# Notebook: nanobody variants against the cell division protein ZapA

The surface covered here lies mostly on the helices of ZapA from the bacterium Malikia. Small alanines and a few larger nonpolar side chains form its floor, with acidic, basic and amide groups around them. ZapA is known for its association with the division protein FtsZ. The binder is a nanobody, a single antibody domain that makes contact through its CDR loops and part of its framework. All structures and outcomes below were computed, and none has been tested in the laboratory.

Target, ZapA: MSQRNASQKLEVQIMGQSYTLSCPEGGAAALQDAVDKVDATMCAIRDAGRIKSRDRIAVLACLNIAHELGQGQAEASHQQRLGSLLERLDQALASNDSPEPATR

Starting binder: QVQLQESGGGLVQPGGSLRLSCAASGSTDSILYNGWYRQAPGKQRELVAAITSDGRTNYADSVKGRFTISRDNAKNTVYLQMNSLKPEDTAVYYCTALSEDFYRLYWGQGTQVTVSS

In silico complex, binder last:
Amino acid sequence: MSQRNASQKLEVQIMGQSYTLSCPEGGAAALQDAVDKVDATMCAIRDAGRIKSRDRIAVLACLNIAHELGQGQAEASHQQRLGSLLERLDQALASNDSPEPATR
Amino acid sequence: QVQLQESGGGLVQPGGSLRLSCAASGSTDSILYNGWYRQAPGKQRELVAAITSDGRTNYADSVKGRFTISRDNAKNTVYLQMNSLKPEDTAVYYCTALSEDFYRLYWGQGTQVTVSS
């Protein structure tokens, strides 16, 4: 018995079908936000009229979400790269190597 | 990549009208579907109206007969005409676009509509 895991159950609708989902206590709002995003994406794909199969619609929604997640990771990597370039520029100026074309 | 910009929100009295606009830029040739969602404080985001690239429309029951979605393809702009507005229509309204590239659903930043005396 999971006495310390005060899970709650939420009944949600995703593209017209009900699911019972479990979440930790306090997680209901975050879970509902995720459901809303998946539901909106799946309903938009269905209503566009090109894809009829529920399974294919769900896979496309998953690919959409995975693509967005990959873009977030690329943005973080870009931010880290920019910081590194700024450090190299600072070092070049301190070493009296100006006006060297900066490698980025 | 698609960017969406809403406009036309504001304060209006009950029974009044507003027209929201959603201008799309970027890869707009790939858009299959446009929609309007709304979210009131403390409520879930809900679909209000949608239009496909071939002109088929869909409305929430709560707005049928009062709201009309349309699209001007030459301007890459989607409109929501809102008539007979009620206090219950008060919400942030978001436009959306579904691209056939990864079937990605893009969202605008939202525009506030407030219906009150």

Numbering runs sequentially along each chain. In the starting model, binder L32 and Y33 (CDR1) lay against target A44, D47, A48 and R50. In CDR3, binder L98, Y103 and L105 covered nonpolar ground around target A40, A44, I45, I51 and L60, while E100 and R104 formed salt bridges with target R50 and E68. Framework residues Y37, Q44 and W107 covered target Q32 and A40. This design was the first reference.

## 1. Y103H and L105N

Adding Y103H and L105N to the binder should make binding much weaker. In the reference, binder Y103 rested on target I45, I51 and L60 and its backbone hydrogen-bonded to N64, while L105 sat against target A40 and A44. The model found no dependable placement for the variant, so its new contacts can't be read. Both substitutions put more polar side chains over largely nonpolar ground, a likely reason for the loss, though the pair can't be separated. The reference stayed.

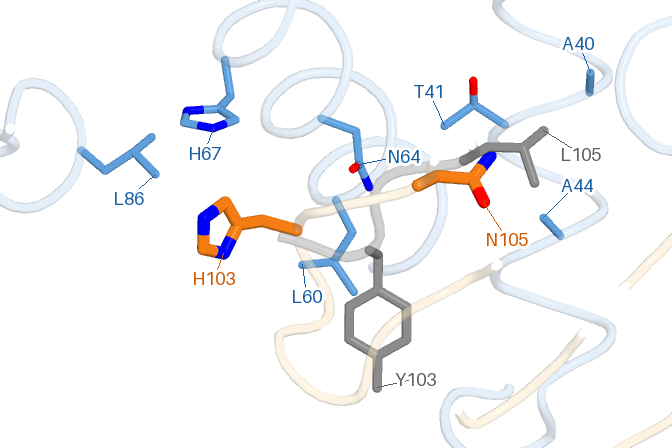
Close-up of Y103H and L105N, old side chains gray, new ones orange and target residues blue, including A44, L60 and N64. The close-ups each come from a single predicted structure, whose polar contacts are dashed; some don't hold up in repeat predictions, and the text doesn't count them.

## 2. L32Y and Y33R

The predicted outcome of L32Y with Y33R for engagement of the target was an improvement. Binder L32 had touched target A48 and R50; Y32 kept to R50. Binder Y33 had covered target A44 and D47; R33 lay along D47 and A48, and its side chain hydrogen-bonded to the D47 backbone. Elsewhere, binder Q1 gained a hydrogen bond to target Q71, and Y37 gained one to D47. The aromatic ring beside R50 and the added polar contacts may both have helped, but their shares were unresolved. This variant became the reference.

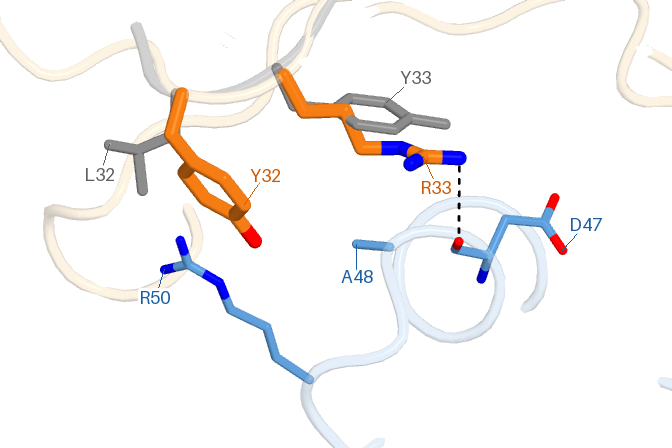
Close-up of L32Y and Y33R, with target D47, A48 and R50.

## 3. D29S and Y32L

Predicted binding of this binder to the target, given D29S and Y32L, dropped. Binder D29 had no steady target contact, and neither did S29. Y32 had lain against target R50; L32 moved to A48 as the whole pose shifted. Binder R33 exchanged its hydrogen bond to the D47 backbone for a salt bridge with D47, and the Q1 bond to target Q71 disappeared. Leucine has no aromatic ring to offer the charged R50, which may explain part of the drop. The reference was kept.

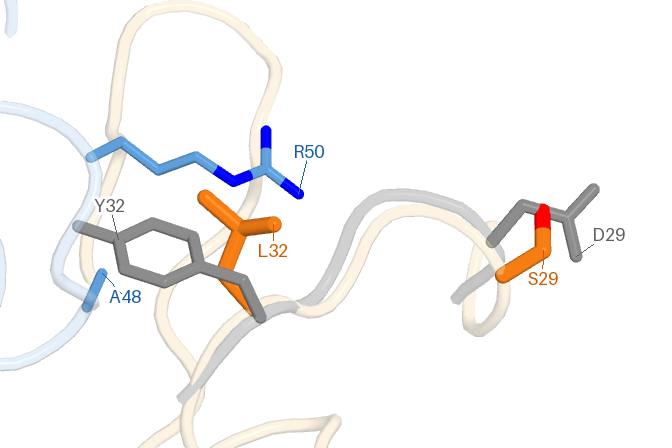
Close-up of D29S and Y32L, with target A48 and R50.

## 4. R104I and L105N

The affinity of the R104I and L105N variant for the target was estimated to be far lower than that of the reference. Binder R104 had hydrogen-bonded to target N64 and H67 and lain against H67. L105 had nestled against target T41 and A44, with its backbone bonded to N64. No reliable pose emerged for the variant. Isoleucine's side chain can't form hydrogen bonds, and asparagine is a poorer match for a nonpolar contact; either could have contributed. The variant was set aside.

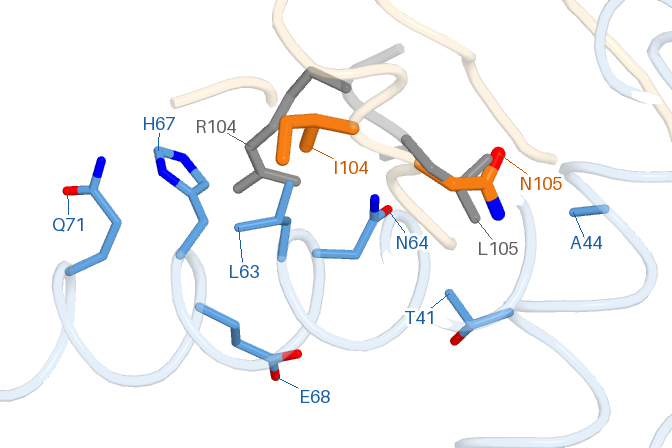
Close-up of R104I and L105N, with target T41, A44, N64 and H67 among the residues drawn.

## 5. Y32P and R33Y

Y32P together with R33Y probably impaired binding. Binder P32 touched target A48 instead of R50. Y33 covered A44 and D47, giving up the side-chain hydrogen bond that R33 had made to the D47 backbone. The pose shifted, and binder Y37 and Q44 lost their hydrogen bonds to target D47 and the Q13 backbone, although L98 gained contact with A44. Proline, like leucine, lacks an aromatic ring for R50, but the effect of R33Y couldn't be told apart here. The reference stood.

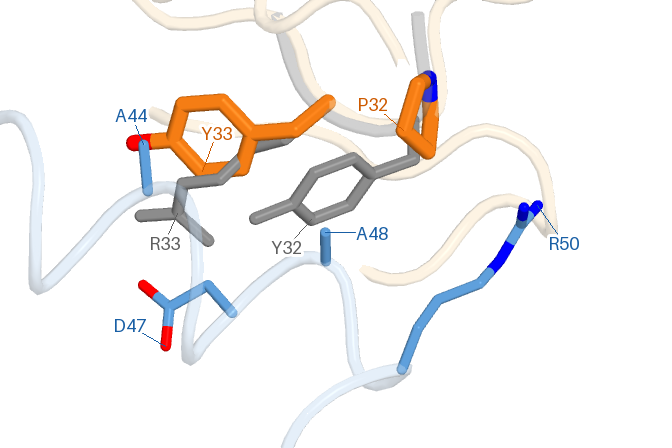
Close-up of Y32P and R33Y, with target A44, D47, A48 and R50.

## 6. R33Y and F102R

In terms of binding the target, R33Y with F102R presumably made the binder superior to the reference. Binder Y33 lay against target D47 and A48, as R33 had, but without the hydrogen bond to the D47 backbone. F102 had only grazed target L60, and R102 had no steady contact at all. Binder E100 gained contact with target R50, while Y103 lost its own and Q1 lost its bond to Q71. This mixed exchange doesn't clearly explain the gain. Both substitutions were carried into the new reference.

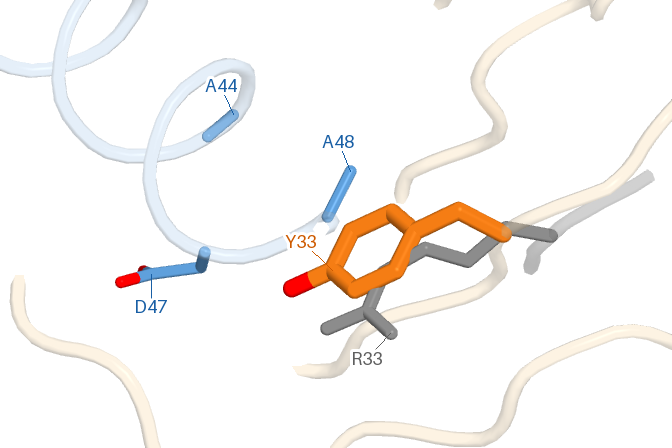
Close-up of R33Y, with target A44, D47 and A48.

## 7. Y33H

Adding Y33H to the binder should make binding no different. Binder Y33 had rested on target D47 and A48. H33 stayed against A48 and used its side chain to hydrogen-bond to the D47 backbone. Histidine is smaller than tyrosine but also aromatic and polar, so the new bond may have offset the lost contact area. With no gain predicted, the reference was unchanged.

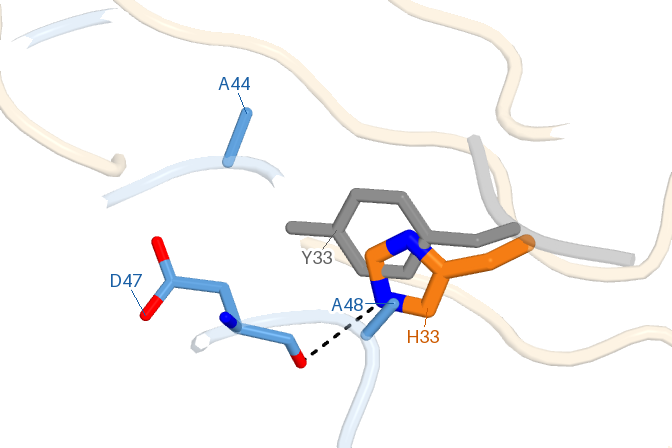
Close-up of Y33H, with target A44, D47 and A48.

## 8. Y33R

The predicted outcome of Y33R for engagement of the target was a loss. Locally the variant looked sound: binder R33 kept contact with target D47 and A48 and added a side-chain hydrogen bond to the D47 backbone. Binder Q1 also regained its bond to target Q71. However, Y32 lost contact with target A48, and E100 no longer lay against R50. Those neighboring losses may have outweighed the gains. With F102R already present, this single substitution favored tyrosine over arginine at position 33. The reference remained.

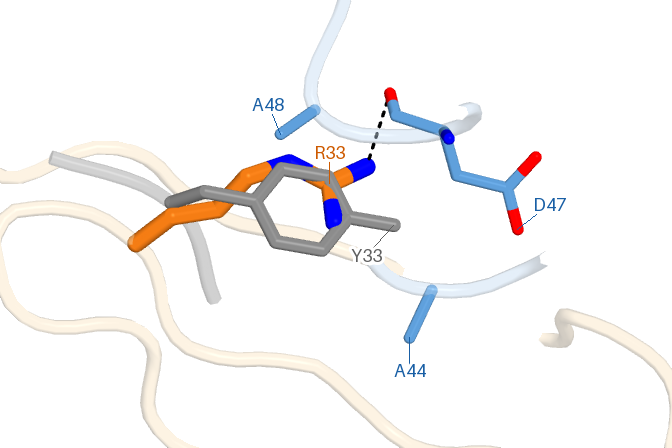
Close-up of Y33R, with target A44, D47 and A48.

## 9. L98M

Predicted binding of this binder to the target, given L98M, rose. Binder L98 had made only marginal contact with target I45 and A48, whereas M98 lay firmly against both. Binder Y103 also gained contact with target R50. Methionine is nonpolar like leucine, but longer and more flexible, which may have let it fill this patch better. As a single substitution, L98M could be credited with the gain, and it entered the reference.

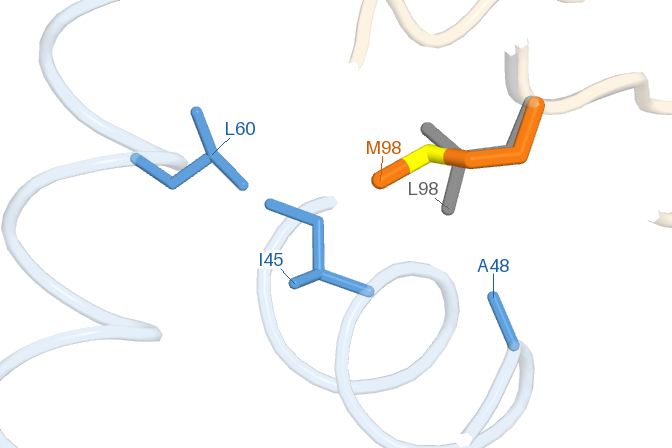
Close-up of L98M, with target I45, A48 and L60.

## 10. Y32R and L105S

The affinity of the Y32R and L105S variant for the target was estimated to be far lower than that of the reference. Binder Y32 had lain against target A48 and R50, and L105 against T41 and A44 with a backbone hydrogen bond to N64. The variant had no trustworthy pose. Y32R placed a positive charge where the reference met the positively charged R50, and L105S replaced a nonpolar side chain with a small polar one. Either change could have hurt. The reference stayed.

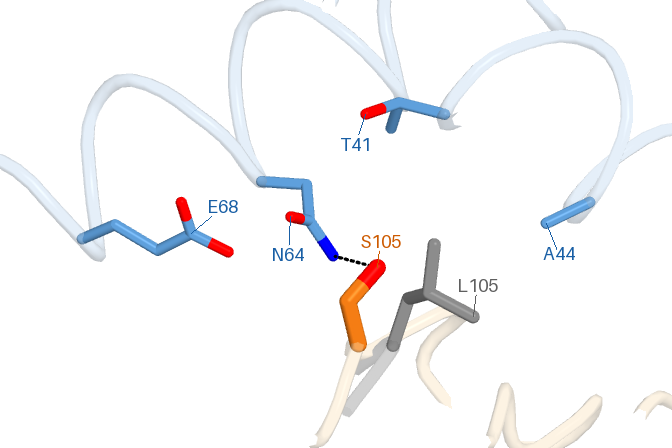
Close-up of L105S, with target T41, A44, N64 and E68.

## 11. Y33M and Y103F

Y33M together with Y103F probably impaired binding. Binder M33 still touched target D47 and A48, as Y33 had. F103 kept I51, L60 and the backbone hydrogen bond to N64, but lost contact with target R50. Phenylalanine lacks tyrosine's polar hydroxyl, and methionine lacks an aromatic ring; the contacts don't show which mattered more. The variant was not adopted.

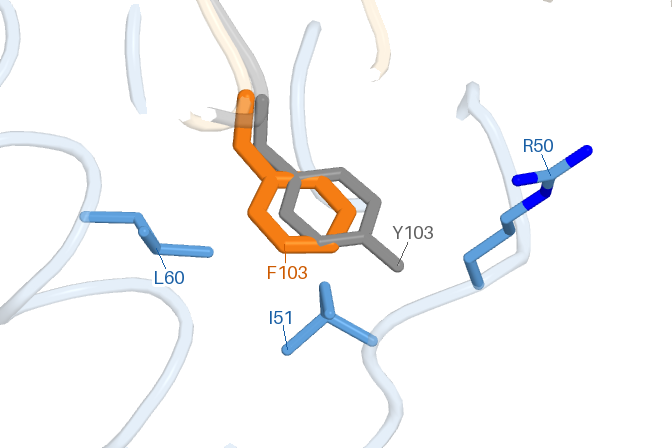
Close-up of Y103F, with target R50, I51 and L60.

## 12. Y32I

In terms of binding the target, Y32I presumably made the binder far inferior to the reference. Binder I32 still touched target R50 but lost A48. Around it, Y37 lost its hydrogen bond to target D47, E100 its contact with R50, and W107 its contact with A44. New contacts from binder Y33, Y37 and Q44 to target A44, A40 and D36 did not compensate. Isoleucine has neither the aromatic ring nor the reach of tyrosine, a plausible cause. The reference was retained.

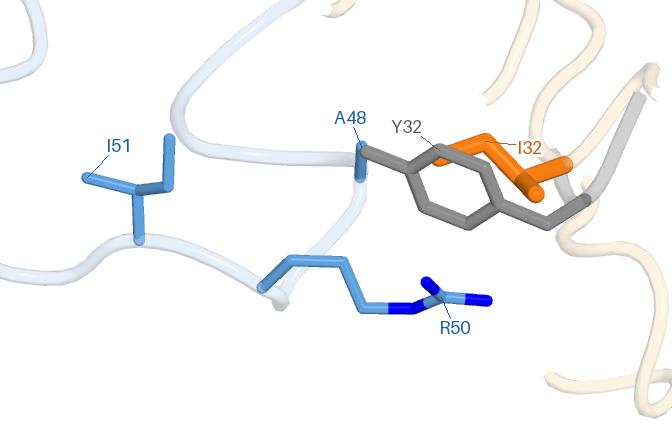
Close-up of Y32I, with target A48, R50 and I51.

## 13. Y33F

Adding Y33F to the binder should make binding no different. Binder F33 covered target D47 and A48 just as Y33 had, and Q1 gained a hydrogen bond to target Q71. The substitution removed only a hydroxyl, so the aromatic ring probably does most of the work here. The reference was left as it was.

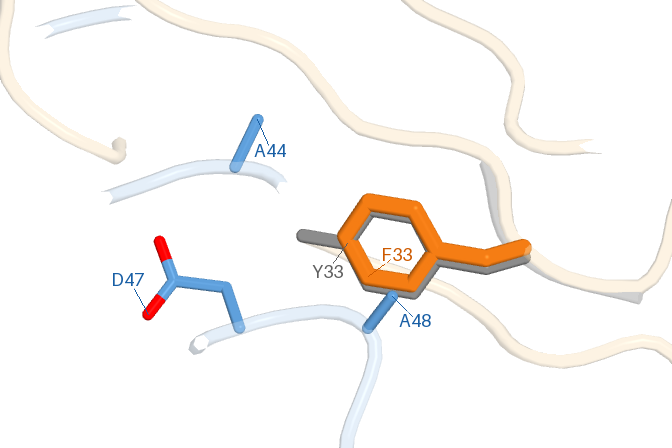
Close-up of Y33F, with target A44, D47 and A48.

## 14. Y103T

The predicted outcome of Y103T for engagement of the target was a large loss. Binder Y103 had covered target R50, I51 and L60, with its backbone bonded to N64. T103 only skimmed L60, L63 and N64. Binder E100 lost both its salt bridge and its packing contact with target R50, and Y32 lost A48. A new backbone hydrogen bond from binder R102 to target N64 did not make up for this. Threonine is probably too small to replace the aromatic side chain. The reference stayed in place.

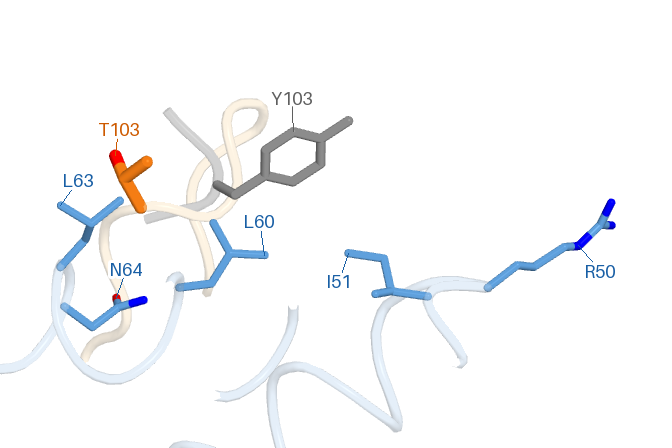
Close-up of Y103T, with target R50, I51, L60, L63 and N64.

## 15. Y32L

Predicted binding of this binder to the target, given Y32L, dropped. Binder L32 kept contact with target R50 but lost A48, and E100 no longer lay against R50. Leucine is nonpolar but has no aromatic ring, which may explain the weaker fit beside this charged residue. Here the change at position 32 stood alone. The reference was kept.

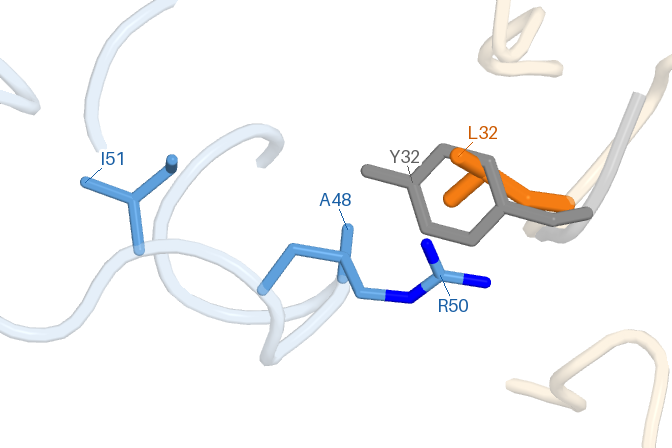
Close-up of Y32L, with target A48, R50 and I51.

## 16. Y32L and S53E

The affinity of the Y32L and S53E variant for the target was estimated to be far lower than that of the reference. Binder L32 made only slight contact with target A48 and none with R50. S53, in CDR2, had no steady contact, while E53 formed a salt bridge with target R50. Binder E100 lost its packing against that same residue. The opposite charges of E53 and R50 explain the new bridge, but it evidently did not repay the losses. The variant was dropped.

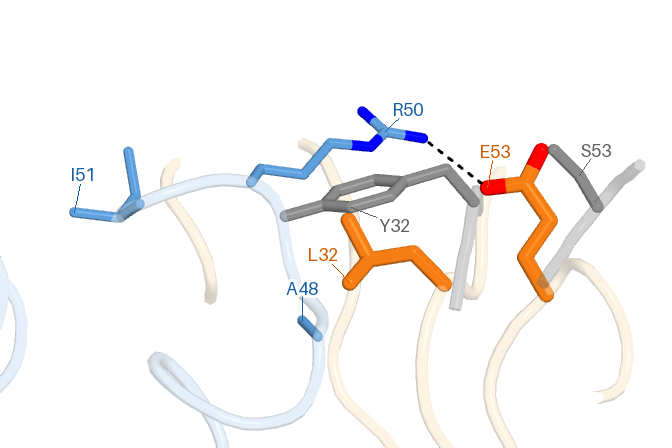
Close-up of Y32L and S53E, with target A48, R50 and I51.

## 17. Y103N and L105R

Y103N together with L105R probably impaired binding severely. Binder Y103 had lain against target R50, I51 and L60, and L105 against T41 and A44; both backbones had bonded to N64. The model could not settle the variant in a dependable position. Asparagine removed an aromatic side chain, and arginine brought charge to a mostly nonpolar contact, so either may have contributed. The reference was unchanged.

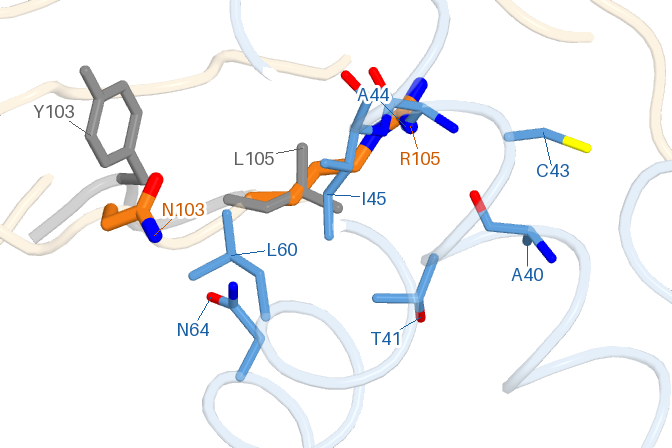
Close-up of Y103N and L105R, with target T41, A44, L60 and N64 among the residues drawn.

## 18. Y32N and R104I

In terms of binding the target, Y32N with R104I presumably made the binder far inferior to the reference. Binder N32 kept only a faint contact with target R50 and lost A48. I104 hovered at the edge of N64 and H67, where R104 had lain firmly against H67. Asparagine is small and not aromatic, and isoleucine lacks arginine's charge and length; the two effects remained joined. The reference was kept.

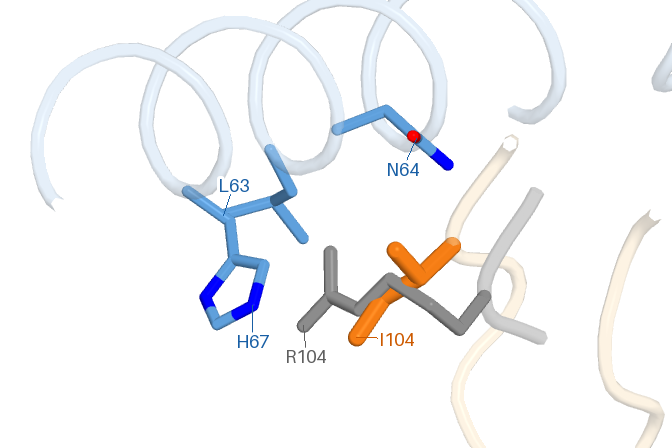
Close-up of R104I, with target L63, N64 and H67.

## The final design

The overall best was the reference set by L98M. It differed from the start by L32Y, L98M and F102R, with Y33 back in its original place, and it was predicted to bind far better than the starting design.

Final binder: QVQLQESGGGLVQPGGSLRLSCAASGSTDSIYYNGWYRQAPGKQRELVAAITSDGRTNYADSVKGRFTISRDNAKNTVYLQMNSLKPEDTAVYYCTAMSEDRYRLYWGQGTQVTVSS

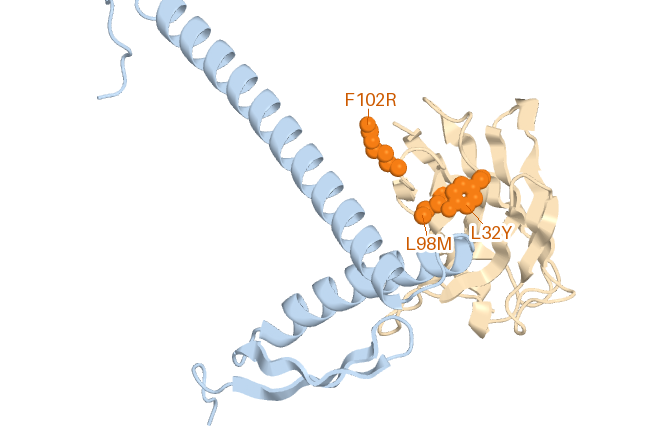
The whole final complex, target pale blue and binder pale orange, with the side chains that differ from the start as orange spheres.

## What this target wants from a binder

The predictions favor tyrosine at binder position 32, beside target A48 and R50. Leucine and isoleucine each lost when tested alone, and proline, arginine and asparagine lost in pairs. Position 33, over target D47 and A48, favors an aromatic side chain: tyrosine, phenylalanine and histidine came out level, while arginine alone was worse.

At position 98, flexible, nonpolar methionine suits target I45 and A48 better than leucine. Position 103 favors tyrosine against target R50, I51 and L60; threonine alone was a large loss, and every other replacement also lost, though in company.

The case for leucine at 105, near target T41 and A44, and for arginine at 104, near H67, is strong but less certain, because their replacements were tested only in pairs. The separate value of F102R is also open. Framework residues Y37, Q44, R45 and W107 add contacts but were never varied.

What the predictions advise against is small or polar replacements at 103 and 105, loss of the aromatic ring at 32, and reliance on one new salt bridge to R50 to rescue a weakened CDR1 contact.